# Substitutions in a minibinder against RNA polymerase subunit sigma

The surface covered on the target, RNA polymerase subunit sigma from Cytophagales, was a largely hydrophobic patch of helices and adjoining loops, interspersed with charged side chains. A 64-residue minibinder lay across it with three helices. All structures were computed models of the two proteins together, and the binding outcomes were predicted from them rather than measured.

Target sequence: MSGCVGYQVSQLIQEILKGDRRAQGRFYDEFSPLVMGICMRYMKSHEAASDVFQEAFIKIFNNLGQVKNMQAVAGWIKKITVNTALDHLRVIRYDHDVGSEGNELSDQFYSDLIDKLSTEVILQAVNNLAEGYRVIFNMSVIDGFSHKEIANELGISESTSRSQLTHARHVLKRYLNELGITRYEQVI

Starting binder sequence: MSDEEYYKVLYRIFLYVAKNLIKKDPSFRKIVEDIKEELSKKRGKDAIKLVNKAFIYLLNELLK

Modelled complex:
Amino acid sequence: MSGCVGYQVSQLIQEILKGDRRAQGRFYDEFSPLVMGICMRYMKSHEAASDVFQEAFIKIFNNLGQVKNMQAVAGWIKKITVNTALDHLRVIRYDHDVGSEGNELSDQFYSDLIDKLSTEVILQAVNNLAEGYRVIFNMSVIDGFSHKEIANELGISESTSRSQLTHARHVLKRYLNELGITRYEQVI
Amino acid sequence: MSDEEYYKVLYRIFLYVAKNLIKKDPSFRKIVEDIKEELSKKRGKDAIKLVNKAFIYLLNELLK
Repeated sequence: MSGCVGYQVSQLIQEILKGDRRAQGRFYDEFSPLVMGICMRYMKSHEAASDVFQEAFIKIFNNLGQVKNMQAVAGWIKKITVNTALDHLRVIRYDHDVGSEGNELSDQFYSDLIDKLSTEVILQAVNNLAEGYRVIFNMSVIDGFSHKEIANELGISESTSRSQLTHARHVLKRYLNELGITRYEQVI
Repeated sequence: MSDEEYYKVLYRIFLYVAKNLIKKDPSFRKIVEDIKEELSKKRGKDAIKLVNKAFIYLLNELLK
């Protein structure tokens, strides 16, 4: 059962807080795709994504008692997971700056991958942005953080967040257009 | 990772992009509903292929 509603999630959390291990397992299974999807978009390696995934779930379970709005549990989980990923990126000393062009993959690679290895194309496209572009793109476009929130989390100005997103959008737009899926008829 | 686990990850990412696109341009609601219907008819590799194509298409539209 993958579709928890707020009422069912509230009951599940109460069972977890009482020590019910089966409830822990159901919660983990329900939210693992959300948490892993975040980890894979922010971290460059599967190993780093797995580390963030494990750490995020530890924090989630340790802090379940703080959840006051059961309708916002997924958003709360997302915030913990993103913050955990950002902490890992700060510890890992990347030699990237925000503002790199990030034109790093060949057109031939993407064309071949769509047909042969479609399972990772989307995540690889995001992962191959320069780190600063990747972070701001994920936070703003995919995860829905405001520029104010991004500025606070990254220690940058809102103006910088906006300009970096503009650069990230430009790079990714060119790249995704070259993948050639620009019309609905190509999807189905 | 199994195909089923991977599909669930991709589907959640697809839903977030779709939500953001519909917020920007509500005319995409029908397209997203049609894609979700087609996904419900598919399994395994076919579902993964469709959700990948859907994600790329919707992200291209969102970034316009």

Each candidate was made by substituting binder residues in the template, meaning the best design at that point, and was compared with it.

## 1. Y16L/F55I

Binder Y16, in helix 1, rested on target L34, and F55, in helix 3, on target I122. The candidate was expected to be a much stronger binder and became the template. L16 met target I142 instead, while I55 kept the same partner. Smaller aliphatic side chains may have fitted these hydrophobic sites better than rings, although neither substitution was tested alone.

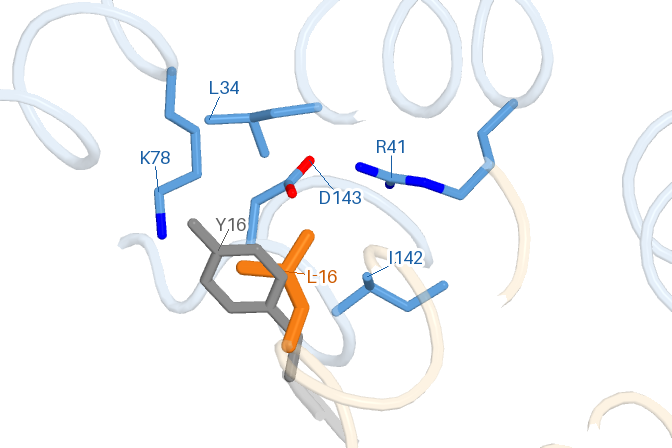
Y16L is shown with the old side chain gray, the new one orange, and target residues including L34 and I142 blue. Throughout, dashed lines are the polar contacts of just the one model drawn; the text counts only contacts that most of the models share.

## 2. R12S

Binder R12 formed a salt bridge with target E30 and touched target P33 and L34. Serine was predicted to be helpful and was carried forward. S12 gave up the salt bridge but stayed against target P33 and hydrogen-bonded to its backbone. A short hydrogen-bond donor perhaps suited this spot better than a long, flexible, charged one.

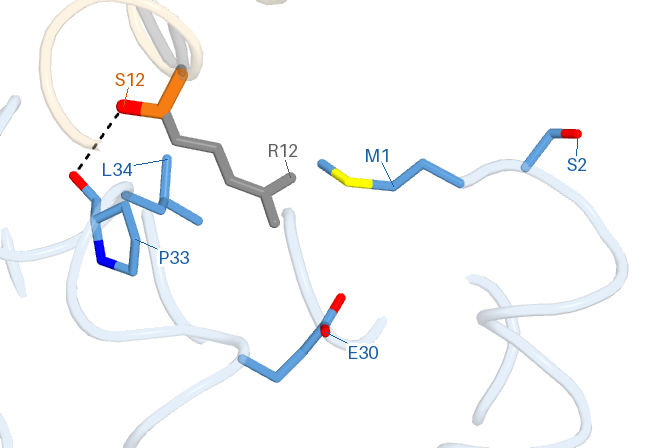
R12S is shown beside target E30, P33 and L34.

## 3. Y6L/N20Q/N60F

Binder Y6 touched target T119. N20 hydrogen-bonded to the target backbone at V141 and I142, and N60 did so at L176, N177 and I181. The candidate scored about level with the template, which was retained. L6 had no stable partner, Q20 leaned on target I142, and F60 lay against target N177 and T182. New packing may have offset the lost hydrogen bonds.

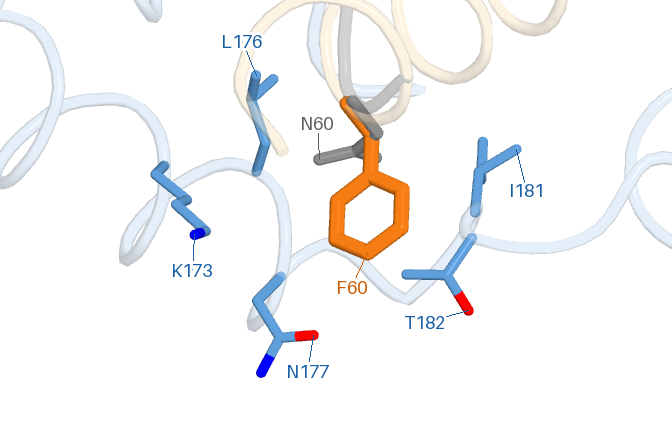
N60F is shown among target L176, N177, I181 and T182.

## 4. I56R

Binder I56, in helix 3, sat among target V121, I122, L179 and I181. Arginine was predicted to be very harmful and was not kept. R56 held only target V121 and I181, and binder K53 and N60 lost hydrogen bonds to the target backbone. This nonpolar pocket probably accommodated a long, charged side chain poorly.

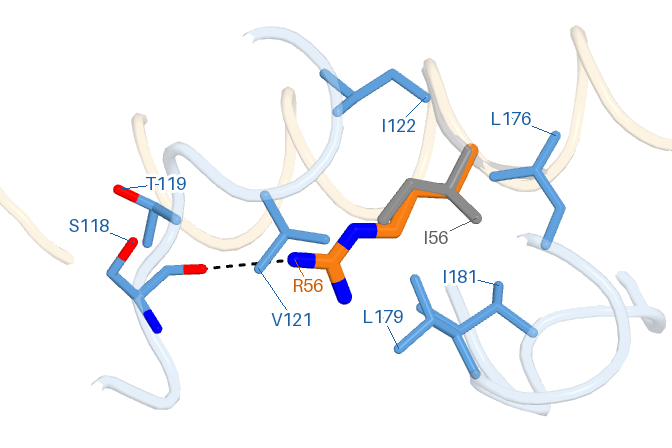
I56R is shown among target V121, I122, L179 and I181.

## 5. Y6S/L15R/Y57M

Binder Y6 contacted target T119, L15 grazed target M1, and Y57 lay along target T182, R183, Y184 and V187. Together the substitutions were predicted to be harmless but brought no gain, so the template stood. S6 kept the same partner, R15 found no lasting one, and M57 exchanged target Y184 for I181. Methionine plausibly replaced much of the ring's packing.

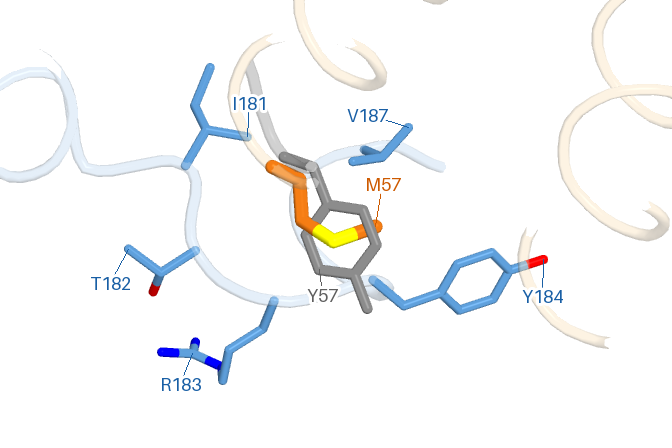
Y57M is shown with target I181, T182, R183, Y184 and V187.

## 6. V17Y

Binder V17, in helix 1, rested against target I142. The tyrosine candidate scored far below the template and was set aside. Y17 additionally reached target R41, but hydrogen bonds from binder N20 to target V141 and from binder K53 to target V187 disappeared. The larger ring may have shifted the binder out of its seat.

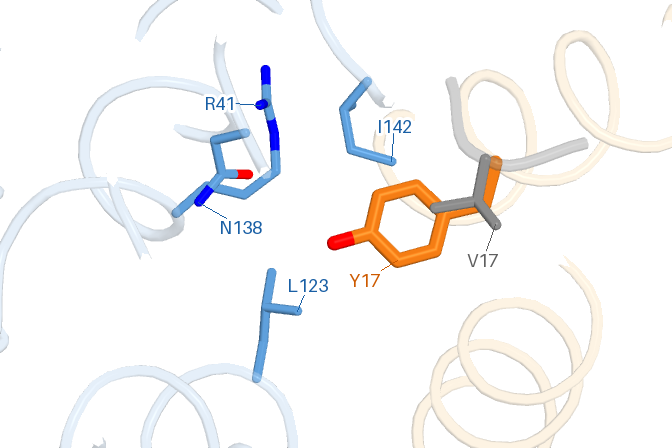
V17Y is shown near target R41, L123 and I142.

## 7. V9F/I56L

Binder V9 touched target M36, and I56 occupied the pocket lined by target V121, I122, L179 and I181. The pair was expected to hurt badly and was dropped. L56 retained those partners, whereas F9 moved to target G37 and L123, and binder K8 and S12 lost hold of target P33. This suggested that the ring displaced helix 1, though a cost from leucine's different branching could not be excluded.

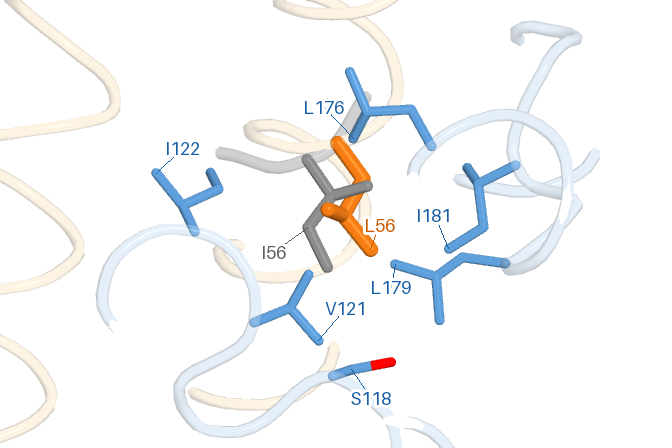
I56L is shown among target V121, I122, L179 and I181.

## 8. N52L/L62W

In helix 3, binder N52 only brushed the target around S118 and T119, while L62 contacted target V141. This candidate was expected to be a much weaker binder and was not adopted. L52 settled against target T119 and I122, and W62 added target R169, but binder L63 lost target F137 and V141. Tryptophan may have crowded its neighbor, although the substitutions were not separated.

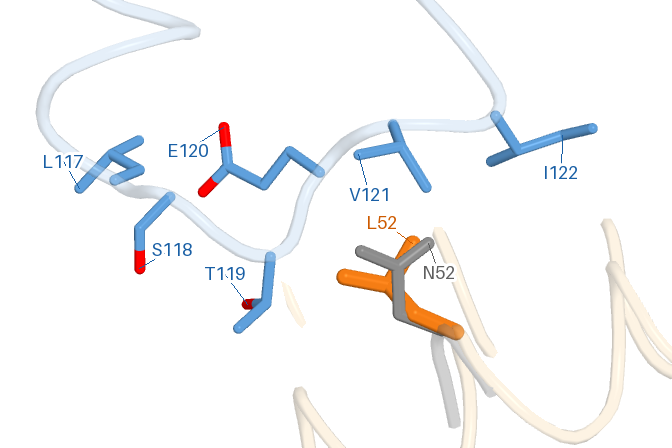
N52L is shown beside target S118, T119, V121 and I122.

## 9. L16F

Binder L16 lay against target I142. Phenylalanine scored far below it, so leucine stayed. F16 left that partner for target L34 and K78, recalling the starting tyrosine's contact with target L34. Aromatic rings here seemed unable to take up leucine's position.

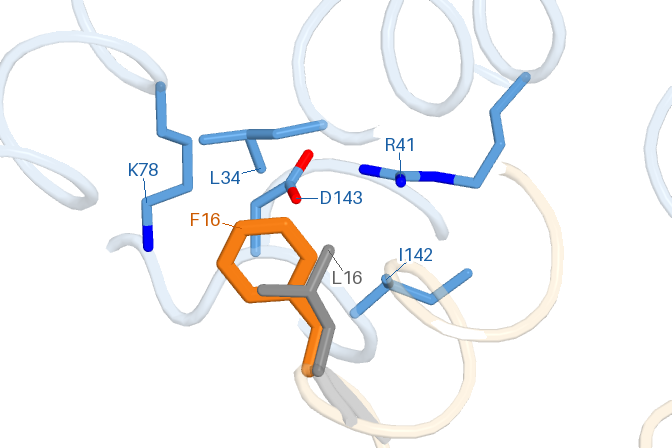
L16F is shown with target L34, K78 and I142.

## 10. I35K/L59F/L62K

Binder I35, in helix 2, touched target Y184, while L59 and L62 met target L176 and V141, respectively. The combination was predicted to be severely harmful and was discarded. The binder could not be placed reliably, so no new contacts were available to explain the result. Putting lysines at hydrophobic contacts was a plausible cause, as was the added bulk of F59.

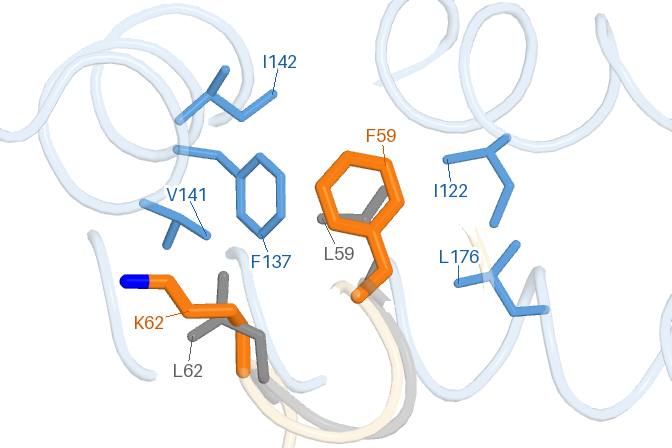
L59F and L62K are shown with target F137, V141 and L176.

## 11. N20D/L63I

Binder N20 hydrogen-bonded to the backbone of target V141 and I142. L63 nestled among target F137, V141, R169 and K173, with its backbone bonded to that arginine. The candidate scored far below the template, which was kept, and its modeled placement was uncertain. Aspartate lacks asparagine's side-chain hydrogen-bond donor, and isoleucine branches closer to the backbone than leucine; either difference could have mattered.

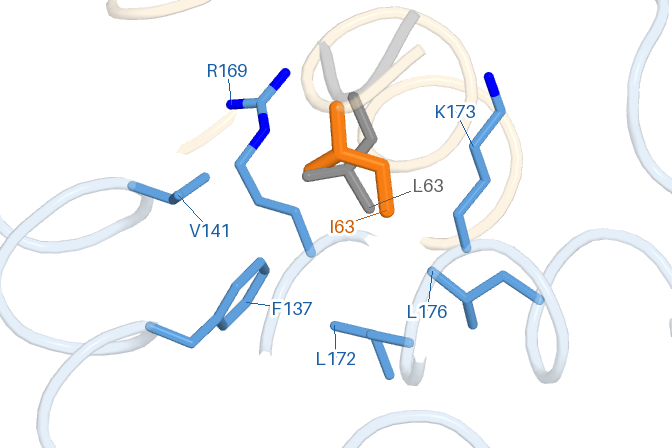
L63I is shown among target F137, V141, R169 and K173.

## 12. Y6Q

Binder Y6, early in helix 1, leaned on target T119. Glutamine was predicted to be neutral and was not carried forward. Q6 only skimmed that threonine, and the backbone of binder K64 gained a hydrogen bond to target R169. The tyrosine ring apparently contributed little.

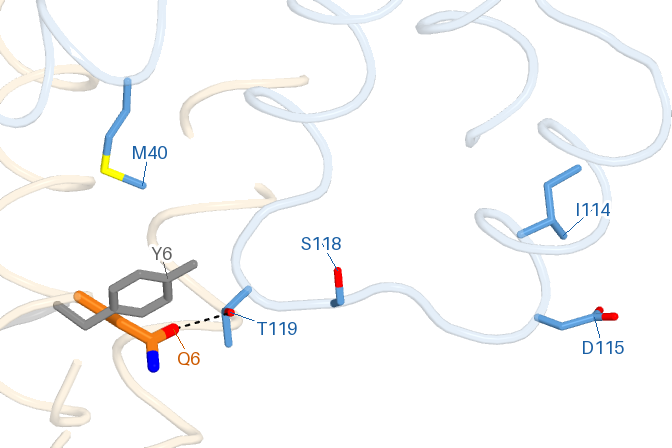
Y6Q is shown near target S118 and T119.

## 13. Y6L/N20Q/N60S

Binder Y6 touched target T119, N20 bonded to the backbone of target V141 and I142, and N60 to that of target L176, N177 and I181. The candidate was expected to be a stronger binder and became the template. L6 contacted target T119 and E120, Q20 rested on target I142, and S60 made only glancing contact. Binder L63 also gained target L172.

Candidate 3 differed only in carrying F60, so serine was favored over phenylalanine in this background, perhaps because it let helix 3 settle more easily. The gain over the previous template could not be assigned to any one substitution.

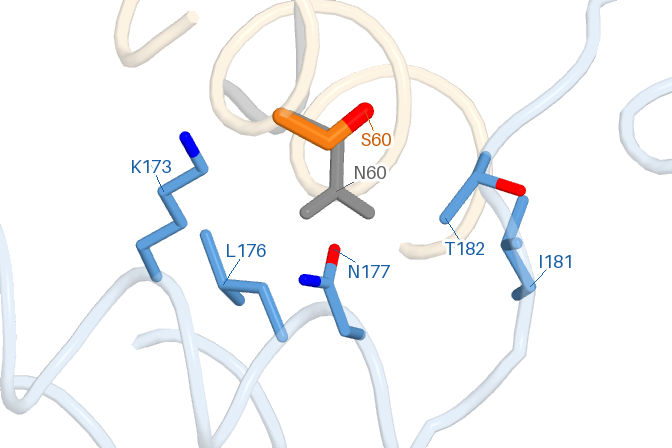
N60S is shown among target L176, N177, I181 and T182.

## 14. S12D

Binder S12 touched target P33 and hydrogen-bonded to its backbone. Aspartate was expected to hurt greatly, and serine was retained. D12 still touched the proline but lost the bond, while binder I13 lost target G37, and binder V17 and Q20 lost target I142. A carboxylate cannot donate a hydrogen bond to a backbone carbonyl and may have pushed helix 1 away.

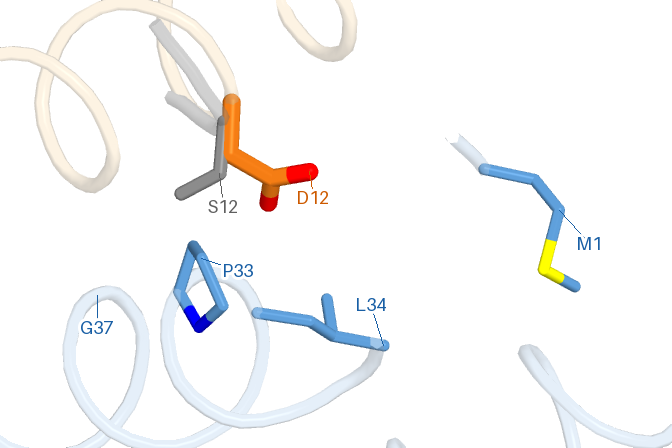
S12D is shown beside target P33, L34 and G37.

## 15. L62R/L63K

Binder L62 contacted target V141, and L63 sat among target F137, V141, R169, L172 and K173. The candidate was expected to be a far weaker binder and was not kept. No dependable arrangement of the complex emerged. The positive charges probably sacrificed hydrophobic packing and may have been repelled by target R169 and K173.

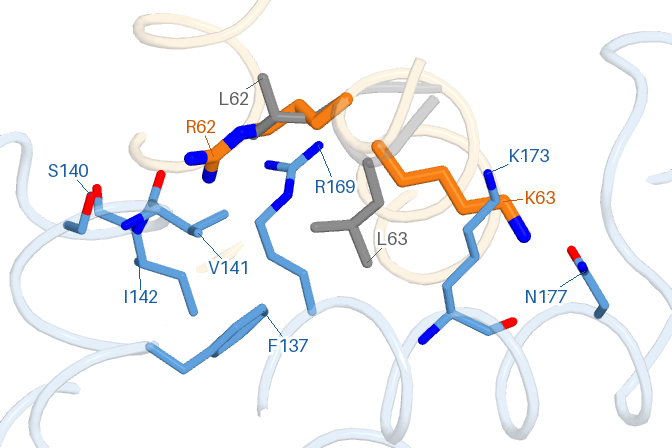
L62R and L63K are shown laid onto the template's pose, near target F137, V141, R169 and K173.

## The final design and what the target favored

Candidate 13 was the best design overall. It carried Y6L/R12S/Y16L/N20Q/F55I/N60S, scored far above the starting binder, and had a confidently predicted interface.

Final binder sequence: MSDEELYKVLYSIFLLVAKQLIKKDPSFRKIVEDIKEELSKKRGKDAIKLVNKAIIYLLSELLK

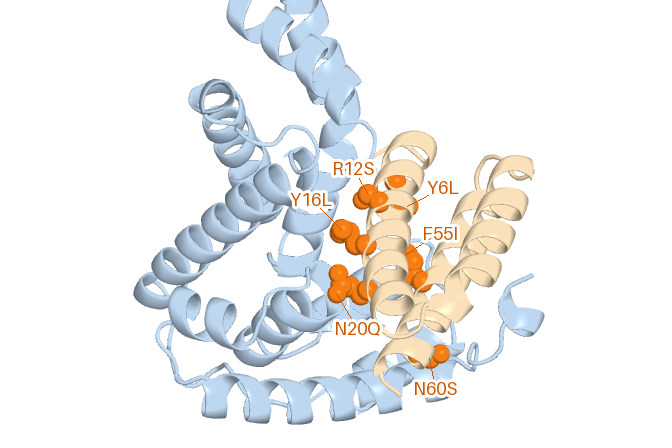
The final complex is shown with the target pale blue, the binder pale orange, and side chains that differ from the start as orange spheres.

The predictions favored aliphatic side chains of moderate size at the heart of the interface. Binder L16 and V17 covered target I142, I55 and L59 met target I122, I56 lay against target L179 and I181, and L62 and L63 covered the patch around target V141. At binder position 12, a small, neutral hydrogen-bond donor facing target P33 was preferred to either charged residue tried.

Binder positions 6, 15 and 57 appeared more tolerant. The hydrogen bonds of binder N20 and N60 were dispensable when L6, Q20 and S60 came together.

The predictions disfavored aromatic rings at binder positions 16 and 17 and arginine at 56. Combinations that added bulk at 9 or 62, or positive charge at 35, 62 or 63, also fared poorly, though individual blame remained uncertain. Overall, the models favored side chains that fitted their own site without dislodging contacts elsewhere.